# Fitting a nanobody to Ureaplasma UU142

The nanobody covers a mostly helical surface of the Ureaplasma UPF0122 protein UU142, along with the loop at its N-terminus. Here leucines and aromatic rings lie among charged side chains.

Target sequence: MLNKNKRWYLIALYDIYQGLLTTKQCEYFNLHYFKDLSFSEIAELKEISKSAISDCLNKVCDQLLKYEQALLIYEKNKKRNDLYTLINDSELVKKLKDI

Starting nanobody: EVQLVESGGGLVQPGGSLTLSCAASGSTRTFFAMAWYRQAPGKKRELVAEINVGGSTNYMDSVKGRFTISRDNAKNSVYLQMNSLRAEDTAVYYCAAVRINDGGEFEDHWGQGTLVTVSS

Backbone model:
């Protein structure tokens, strides 16, 4: 099925771009995608409407995709990591990953 | 409501080429991935090619080097360039896309299909 493993892609984008999100956006993302709470469960826990959670998290997901479309950090990291496998100097590779 | 509409199918001779197109309507939201599937008579639907938002692609083995998937994120569209067509490529081709629904779950969307016939 096409949707298989797309959660891991979304989480990978979040790891890269979460600094561009608000604290509240990150809190709700963590509750849903890392703690596995449904939108209804988050709404109950935070005493807000389910629609407010849905609107927030759908916007976050759209923003993460928009950032990757523009910046390609995930794709470029993937290409760099493939190239690192050709380098037999572990200290150089470690330094390259830090820049 | 998201609707995927395929076009570009038809009759073509072996060795020929076709370009399939699929446009999403009813939403301007970006999909996590878009893909082409195909189903020949009496066979299961199979993934032909997929592409993520950043441009990474996967192809089934029998089409590698002959087919090229691409997407236009601004148009919410996906394309399949099919070259060096063979009789075994005869199938109904389906556009597919995945996004998060209003309940926070990943959901597949499907087109109705376009027929490709490769025949002398």
């Amino acid at each position: 099925m096409l949707n298989k493993n797309k959660r891991w892609y979304l989480i990978a984008l979040y790891d890269i771009y979460q600094g561009l999100l608000t604290t509240k956006q990150c809190e709700y993302f963590n509750l849903h995608y890392f703690k596995d709470l449904s939108f209804s469960e988050i709404a109950e826990l935070k005493e807000i409407s389910k629609s407010a959670i849905s609107d927030c998290l759908n916007k976050v997901c759209d923003q993460l995709l928009k950032y990757e479309q523009a910046l390609l950090i995930y794709e470029k990291n993937k290409k760099r990591n493939d190239l690192y496998t050709l380098i037999n100097d572990s200290e150089l590779v470690k330094k390259l990953k830090d820049i | 409501e998201v609707q995927l509409v395929e076009s570009g199918g038809g009759l073509v001779q072996p060795g020929g080429s076709l370009t399939l197109s699929c446009a999403a309507s009813g939403s301007t939201r970006t999909f996590f991935a878009m893909a082409w599937y195909r189903q020949a008579p009496g066979k299961k639907r199979e993934l032909v090619a997929e592409i993520n938002v950043g441009g990474s692609t996967n192809y089934m083995d029998s089409v590698k080097g002959r087919f090229t998937i691409s997407r236009d994120n601004a148009k919410n569209s996906v394309y399949l360039q099919m070259n060096s067509l063979r009789a075994e490529d005869t199938a109904v081709y389906y556009c597919a896309a995945v996004r998060i629904n209003d309940g926070g779950e990943f959901e597949d969307h499907w087109g109705q299909g376009t027929l490709v016939t490769v025949s002398s």

All structures and effects on binding described here are computational predictions, not experimental measurements. Residues are numbered sequentially along each chain, not by an antibody scheme.

## 1. N52T/I100Y

Binder N52, in CDR2, grazes target Y9 and E75, while I100, in CDR3, rests on target C61. What do threonine and tyrosine do here?

Result: The variant is disfavored by the calculation, and the starting design stays. No reliable pose emerges, so contacts cannot show which change is responsible.

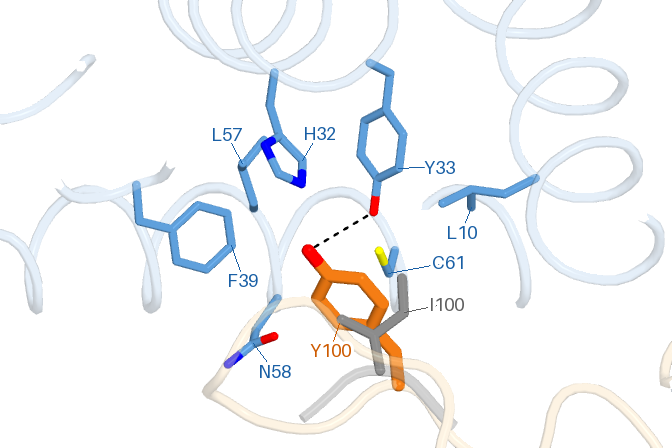
I100Y near target L10, Y33 and C61, with the old side chain gray, the new one orange and target residues blue. Dashes in these pictures mark polar contacts in a single prediction; a bond that most other predictions lack is treated as absent in the text.

## 2. F32I/N52D

In CDR1, F32 lies against target L10 and L65. What if it becomes isoleucine while the lightly engaged binder N52 becomes aspartate?

Result: The pair is predicted to boost binding and is carried forward. I32 keeps both leucines and adds target K6 and Y9, and D52 also settles against Y9. A branched side chain may fit this nonpolar patch better than a ring, though neither change is tested alone.

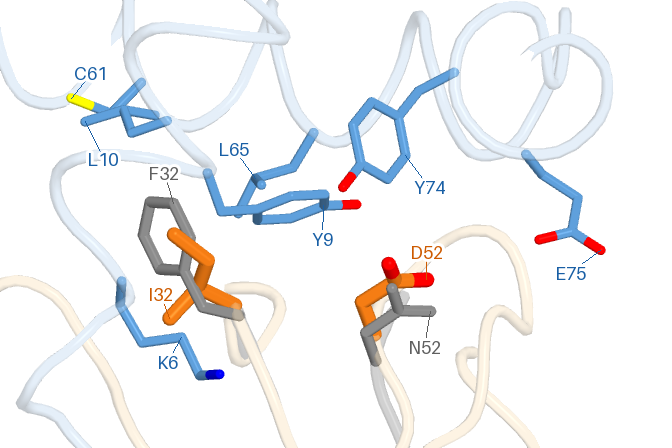
F32I/N52D with target K6, Y9, L10 and L65.

## 3. E107N

E107, in CDR3, only brushes target N3. Does a shorter, neutral side chain matter?

Result: The change is expected to reduce affinity and is dropped. N107 makes no lasting target contact, but so small a difference hardly explains the outcome.

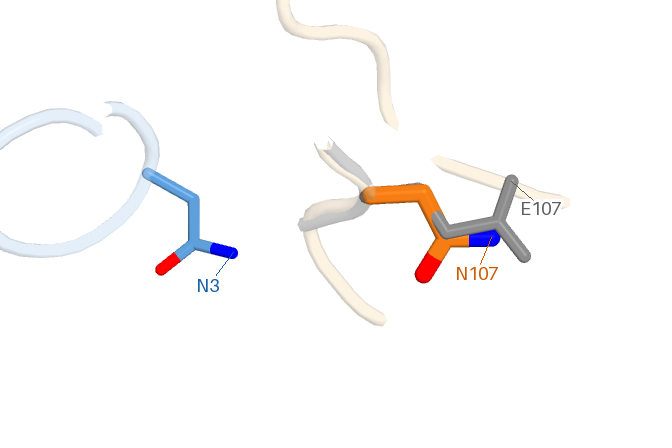
E107N beside target N3.

## 4. S56G

In the best design so far, S56 of CDR2 skims target E75 and K78. What follows from removing its side chain?

Result: Glycine is favored by the calculation and kept. It skims the same residues, and binder D52 now sits near the like-charged target E75. These contacts do not explain the gain; perhaps glycine eases the loop's turn.

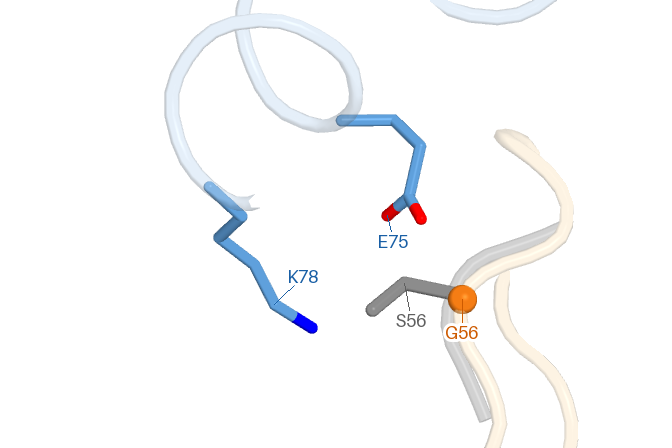
S56G with target E75 and K78.

## 5. V98D/D102N

In CDR3, V98 rests on target L2 and N3, while D102 forms a backbone hydrogen bond with target S54 and another bond with N58. What if the first gains a charge and the second loses one?

Result: This variant is predicted to diminish binding and is set aside. N102 keeps only the S54 bond. D98 forms a salt bridge with target K6, but binder E50 loses its own, and binder A35 and Y37 leave target L2. The new bridge seems merely to replace an old one at the expense of packing.

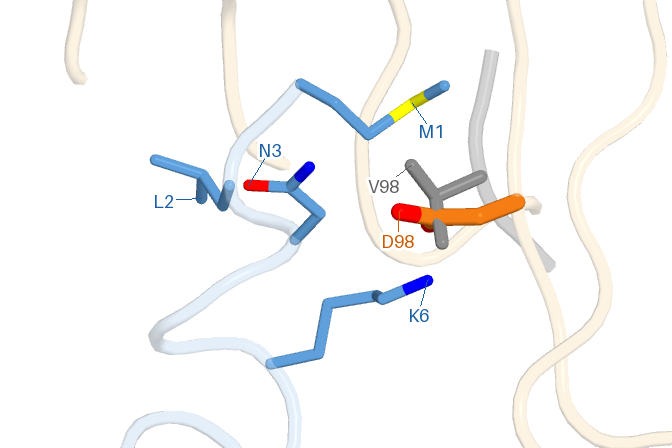
V98D among target M1, L2, N3 and K6.

## 6. A33S

A33, in CDR1, sits against target K6. What does adding a hydroxyl do?

Result: Predicted binding is essentially unchanged, and alanine stays. S33 still meets K6, with no new hydrogen bond. Binder A35 loses target L2 and binder D108 loses its bond to the target N3 backbone, apparently at little cost.

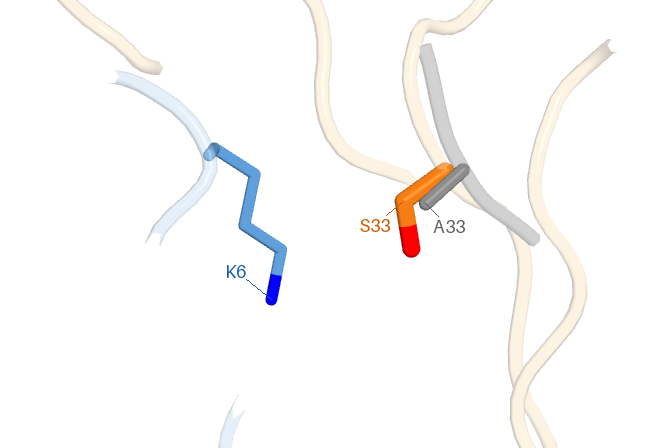
A33S beside target K6.

## 7. V53Y/G56Y

In CDR2, V53 nestles among target Y9, L65, E68 and Q69, while G56 lightly meets target E75 and K78. How do two tyrosines fare?

Result: They are strongly disfavored by the calculation and discarded. Y53 keeps L65 and hydrogen-bonds to Q69, but loses Y9 and E68. Y56 lies along target E75, K78 and K79 and bonds to D82. Meanwhile, binder I100 leaves target L10 and binder D108 loses a bond to target N3, suggesting that the added bulk shifts the whole nanobody.

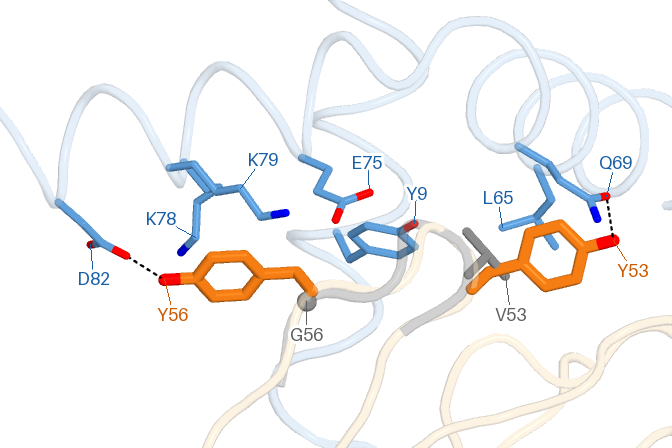
V53Y/G56Y with target L65, Q69, E75, K78 and D82.

## 8. G56K/V98N

Binder G56 borders target E75 and K78, and binder V98 covers target L2 and N3. What happens with lysine and asparagine?

Result: The variant is expected to reduce affinity sharply and is rejected. It has no dependable pose. Lysine might repel target K78, and an amide may be a poor partner for L2.

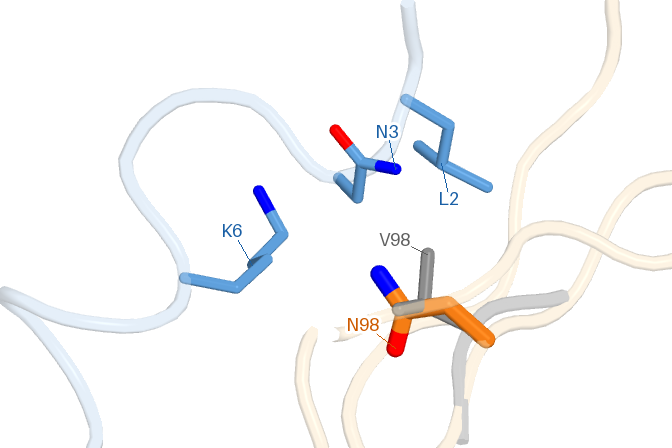
V98N overlaid on the earlier design's pose, near target L2, N3 and K6.

## 9. G54Y

G54, in CDR2, lies just within reach of target Y9, E68, L72 and E75. What does an aromatic ring do here?

Result: Tyrosine is predicted to diminish binding greatly, so glycine remains. The complex cannot be modelled with confidence. The site may lack room, or the loop may need glycine's backbone freedom.

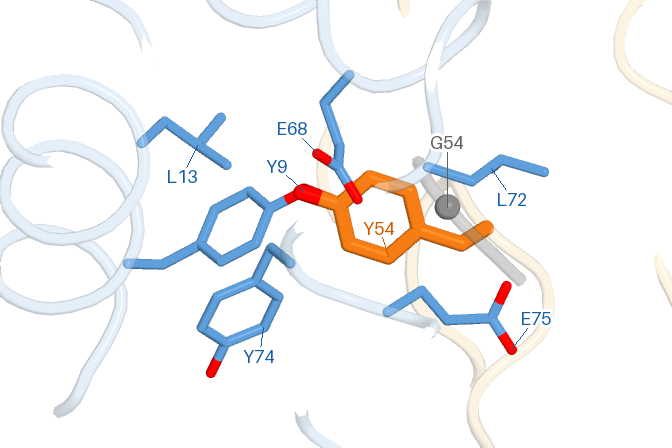
G54Y among target Y9, E68, L72 and E75.

## 10. D52V

Binder D52 leans on target Y9, close to the negative charge of target E75. How does uncharged valine compare?

Result: Valine is heavily disfavored by the calculation, and aspartate stays. V52 still touches Y9, but binder T30 loses target L65, binder V53 loses target E68, and binder D108 loses a bond to target N3. Aspartate may help position the loops, outweighing any repulsion.

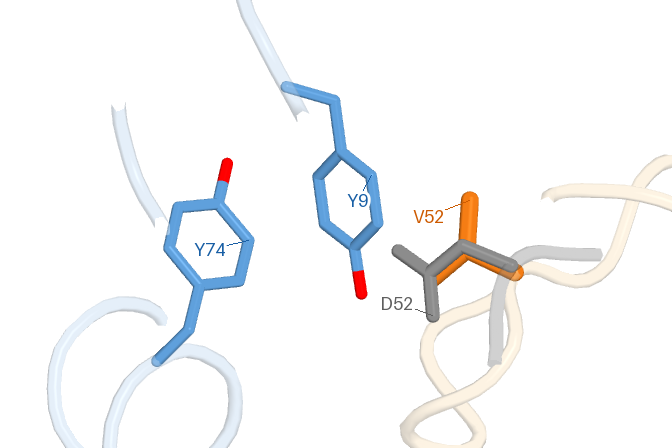
D52V with target Y9 and Y74.

## 11. R29Y/D102T

R29, in CDR1, touches target N58 and forms a salt bridge with target D62. Binder D102 bonds to target S54 and N58. What if both become neutral?

Result: Expected affinity is about level, and neither change is adopted. Y29 lies against target N58, K59 and D62 without the bridge, and T102 keeps only the S54 bond. New hydrogen bonds from binder T30 to D62 may offset the losses, which include CDR3 contacts with target L10 and Y33.

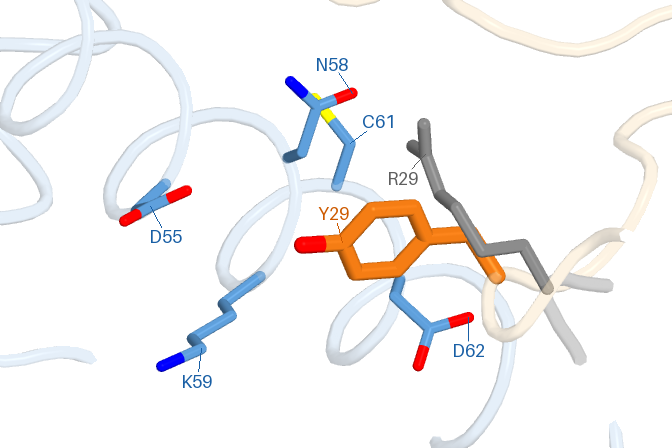
R29Y near target N58, K59 and D62.

## 12. E50K/D108T

E50, in CDR2, touches target L2 and pairs with target K6. D108, in CDR3, rests on target L2 and N3 and hydrogen-bonds to their backbone. What comes of replacing both acids?

Result: The pair is expected to reduce affinity severely and is dropped. No trustworthy pose is found. Lysine would plausibly repel K6, and threonine may be unable to hold the target backbone as a carboxylate does.

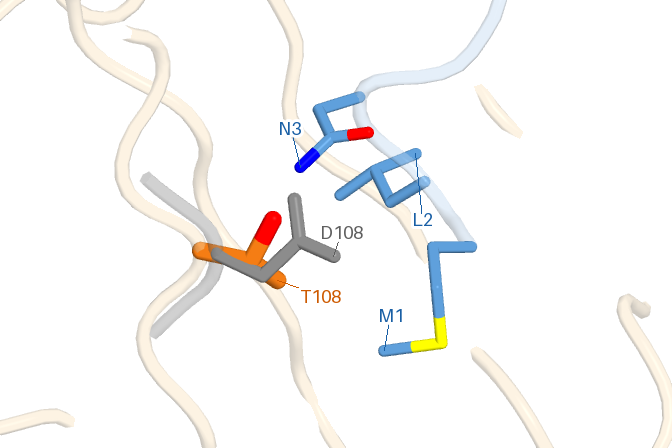
D108T overlaid on the earlier design's pose, beside target M1, L2 and N3.

## 13. V98L/F106Q

Binder V98 contacts target L2 and N3. F106, also in CDR3, lies across target N3, K6, R7 and L10, with a backbone bond to N3. How do leucine and glutamine perform?

Result: The variant is disfavored by the calculation and not kept. L98 moves to target K6, and Q106 bonds to the backbone of target K4 and K6. Binder R29 loses its salt bridge, and binder A33 and A35 lose packing. The new bonds may not repay the ring's broad contact, although leucine could share the blame.

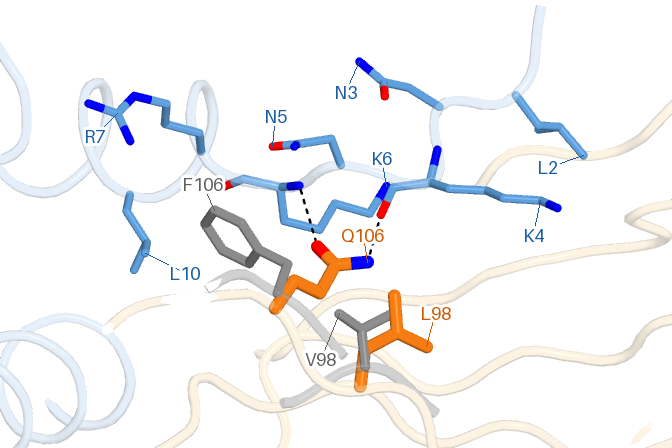
V98L/F106Q with target L2, N3, K4, K6, R7 and L10.

## 14. V98Q/D102T

Binder V98 sits on target L2 and N3, and binder D102 bonds to target S54 and N58. What is the effect of glutamine with threonine?

Result: Together they are predicted to diminish binding steeply and are discarded. No pose is reliable. Since D102T is tolerated alongside R29Y, the longer, polar Q98 is the likelier cause.

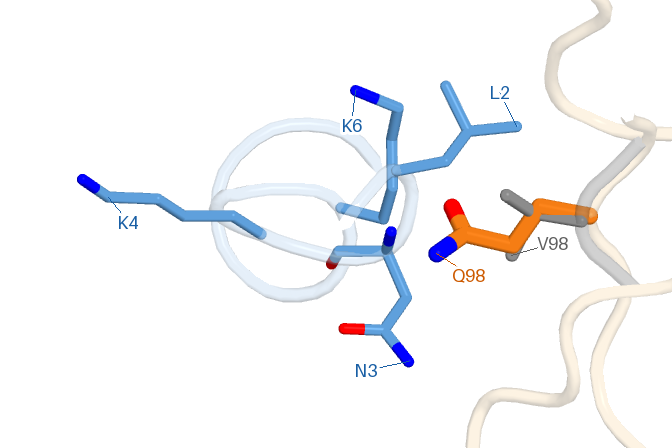
V98Q overlaid on the earlier design's pose, with target L2, N3, K4 and K6.

## 15. G56R/V98I

Binder G56 grazes target E75 and K78, while binder V98 meets target L2 and N3. What if they grow to arginine and isoleucine?

Result: The variant is strongly disfavored by the calculation, and the best design so far stands. Its pose is uncertain. Arginine near target K78, or crowding from isoleucine's extra carbon, could be responsible.

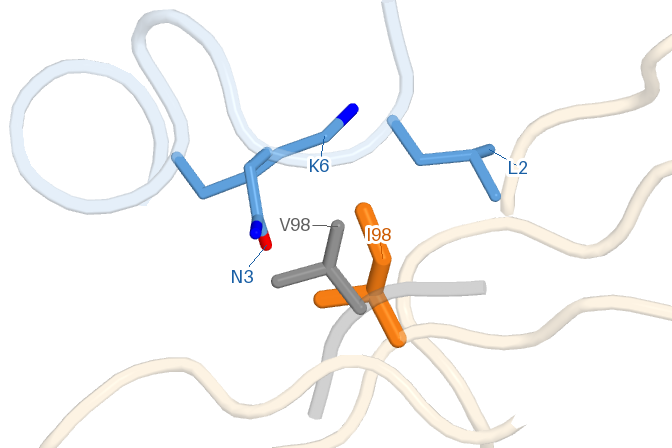
V98I beside target L2, N3 and K6.

## 16. R29N/G103D

Binder R29 contacts target N58 and bridges to target D62, while G103, in CDR3, brushes target H32 and F39. What do asparagine and aspartate bring?

Result: The pair is expected to enhance affinity and is kept. D103 forms a salt bridge with target K50. N29 touches D62 without a bridge, and binder T30 gains hydrogen bonds to D62. Those bonds also appear in variants that do not improve, so the K50 bridge may matter more, though neither change is isolated.

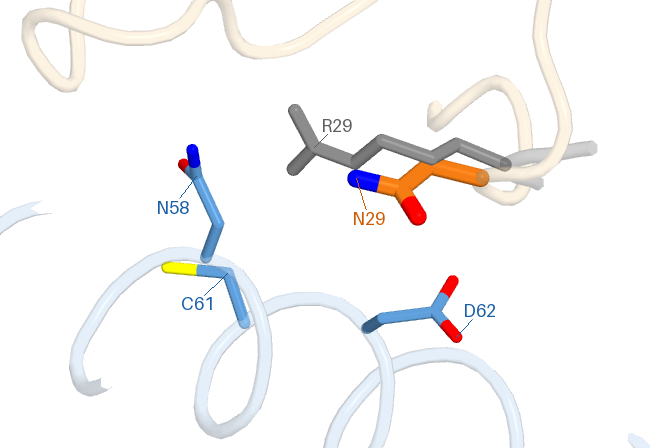
R29N with target N58, C61 and D62.

## What this target wants

The best design overall carries R29N/F32I/N52D/S56G/G103D. It is predicted to bind far better than the start, with a confidently modelled interface.

Final nanobody: EVQLVESGGGLVQPGGSLTLSCAASGSTNTFIAMAWYRQAPGKKRELVAEIDVGGGTNYMDSVKGRFTISRDNAKNSVYLQMNSLRAEDTAVYYCAAVRINDDGEFEDHWGQGTLVTVSS

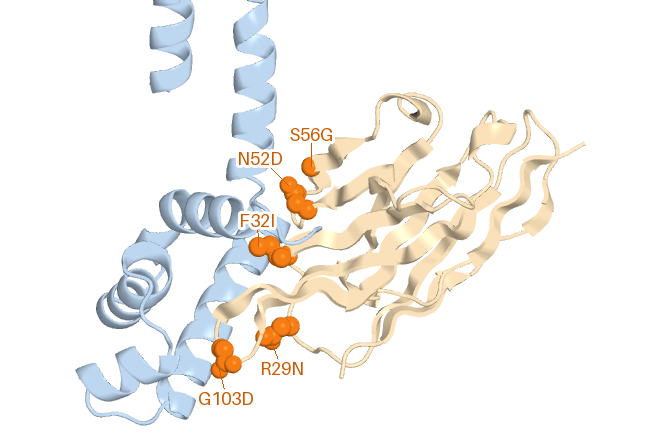
The final complex, with the target pale blue, the binder pale orange and side chains that differ from the start as orange spheres.

The predictions favor a nonpolar center: binder I32 and V53 on target Y9 and L65, binder I100 and the F106 ring on target L10, and compact binder V98 on target L2. Every variant replacing V98 fares worse, though always with a second change.

Around that center, they favor binder acids with specific partners: E50 with target K6, D103 with target K50, and D108 with the N-terminal backbone. Binder T30 supplies hydrogen bonds to target D62, and binder position 52 prefers aspartate to valine despite a nearby target acid. Binder positions 29 and 33 appear more forgiving.

The calculations favor glycine at binder positions 54 and 56. They argue against bulky or positive replacements in CDR2, and against trading the central packing for new polar contacts.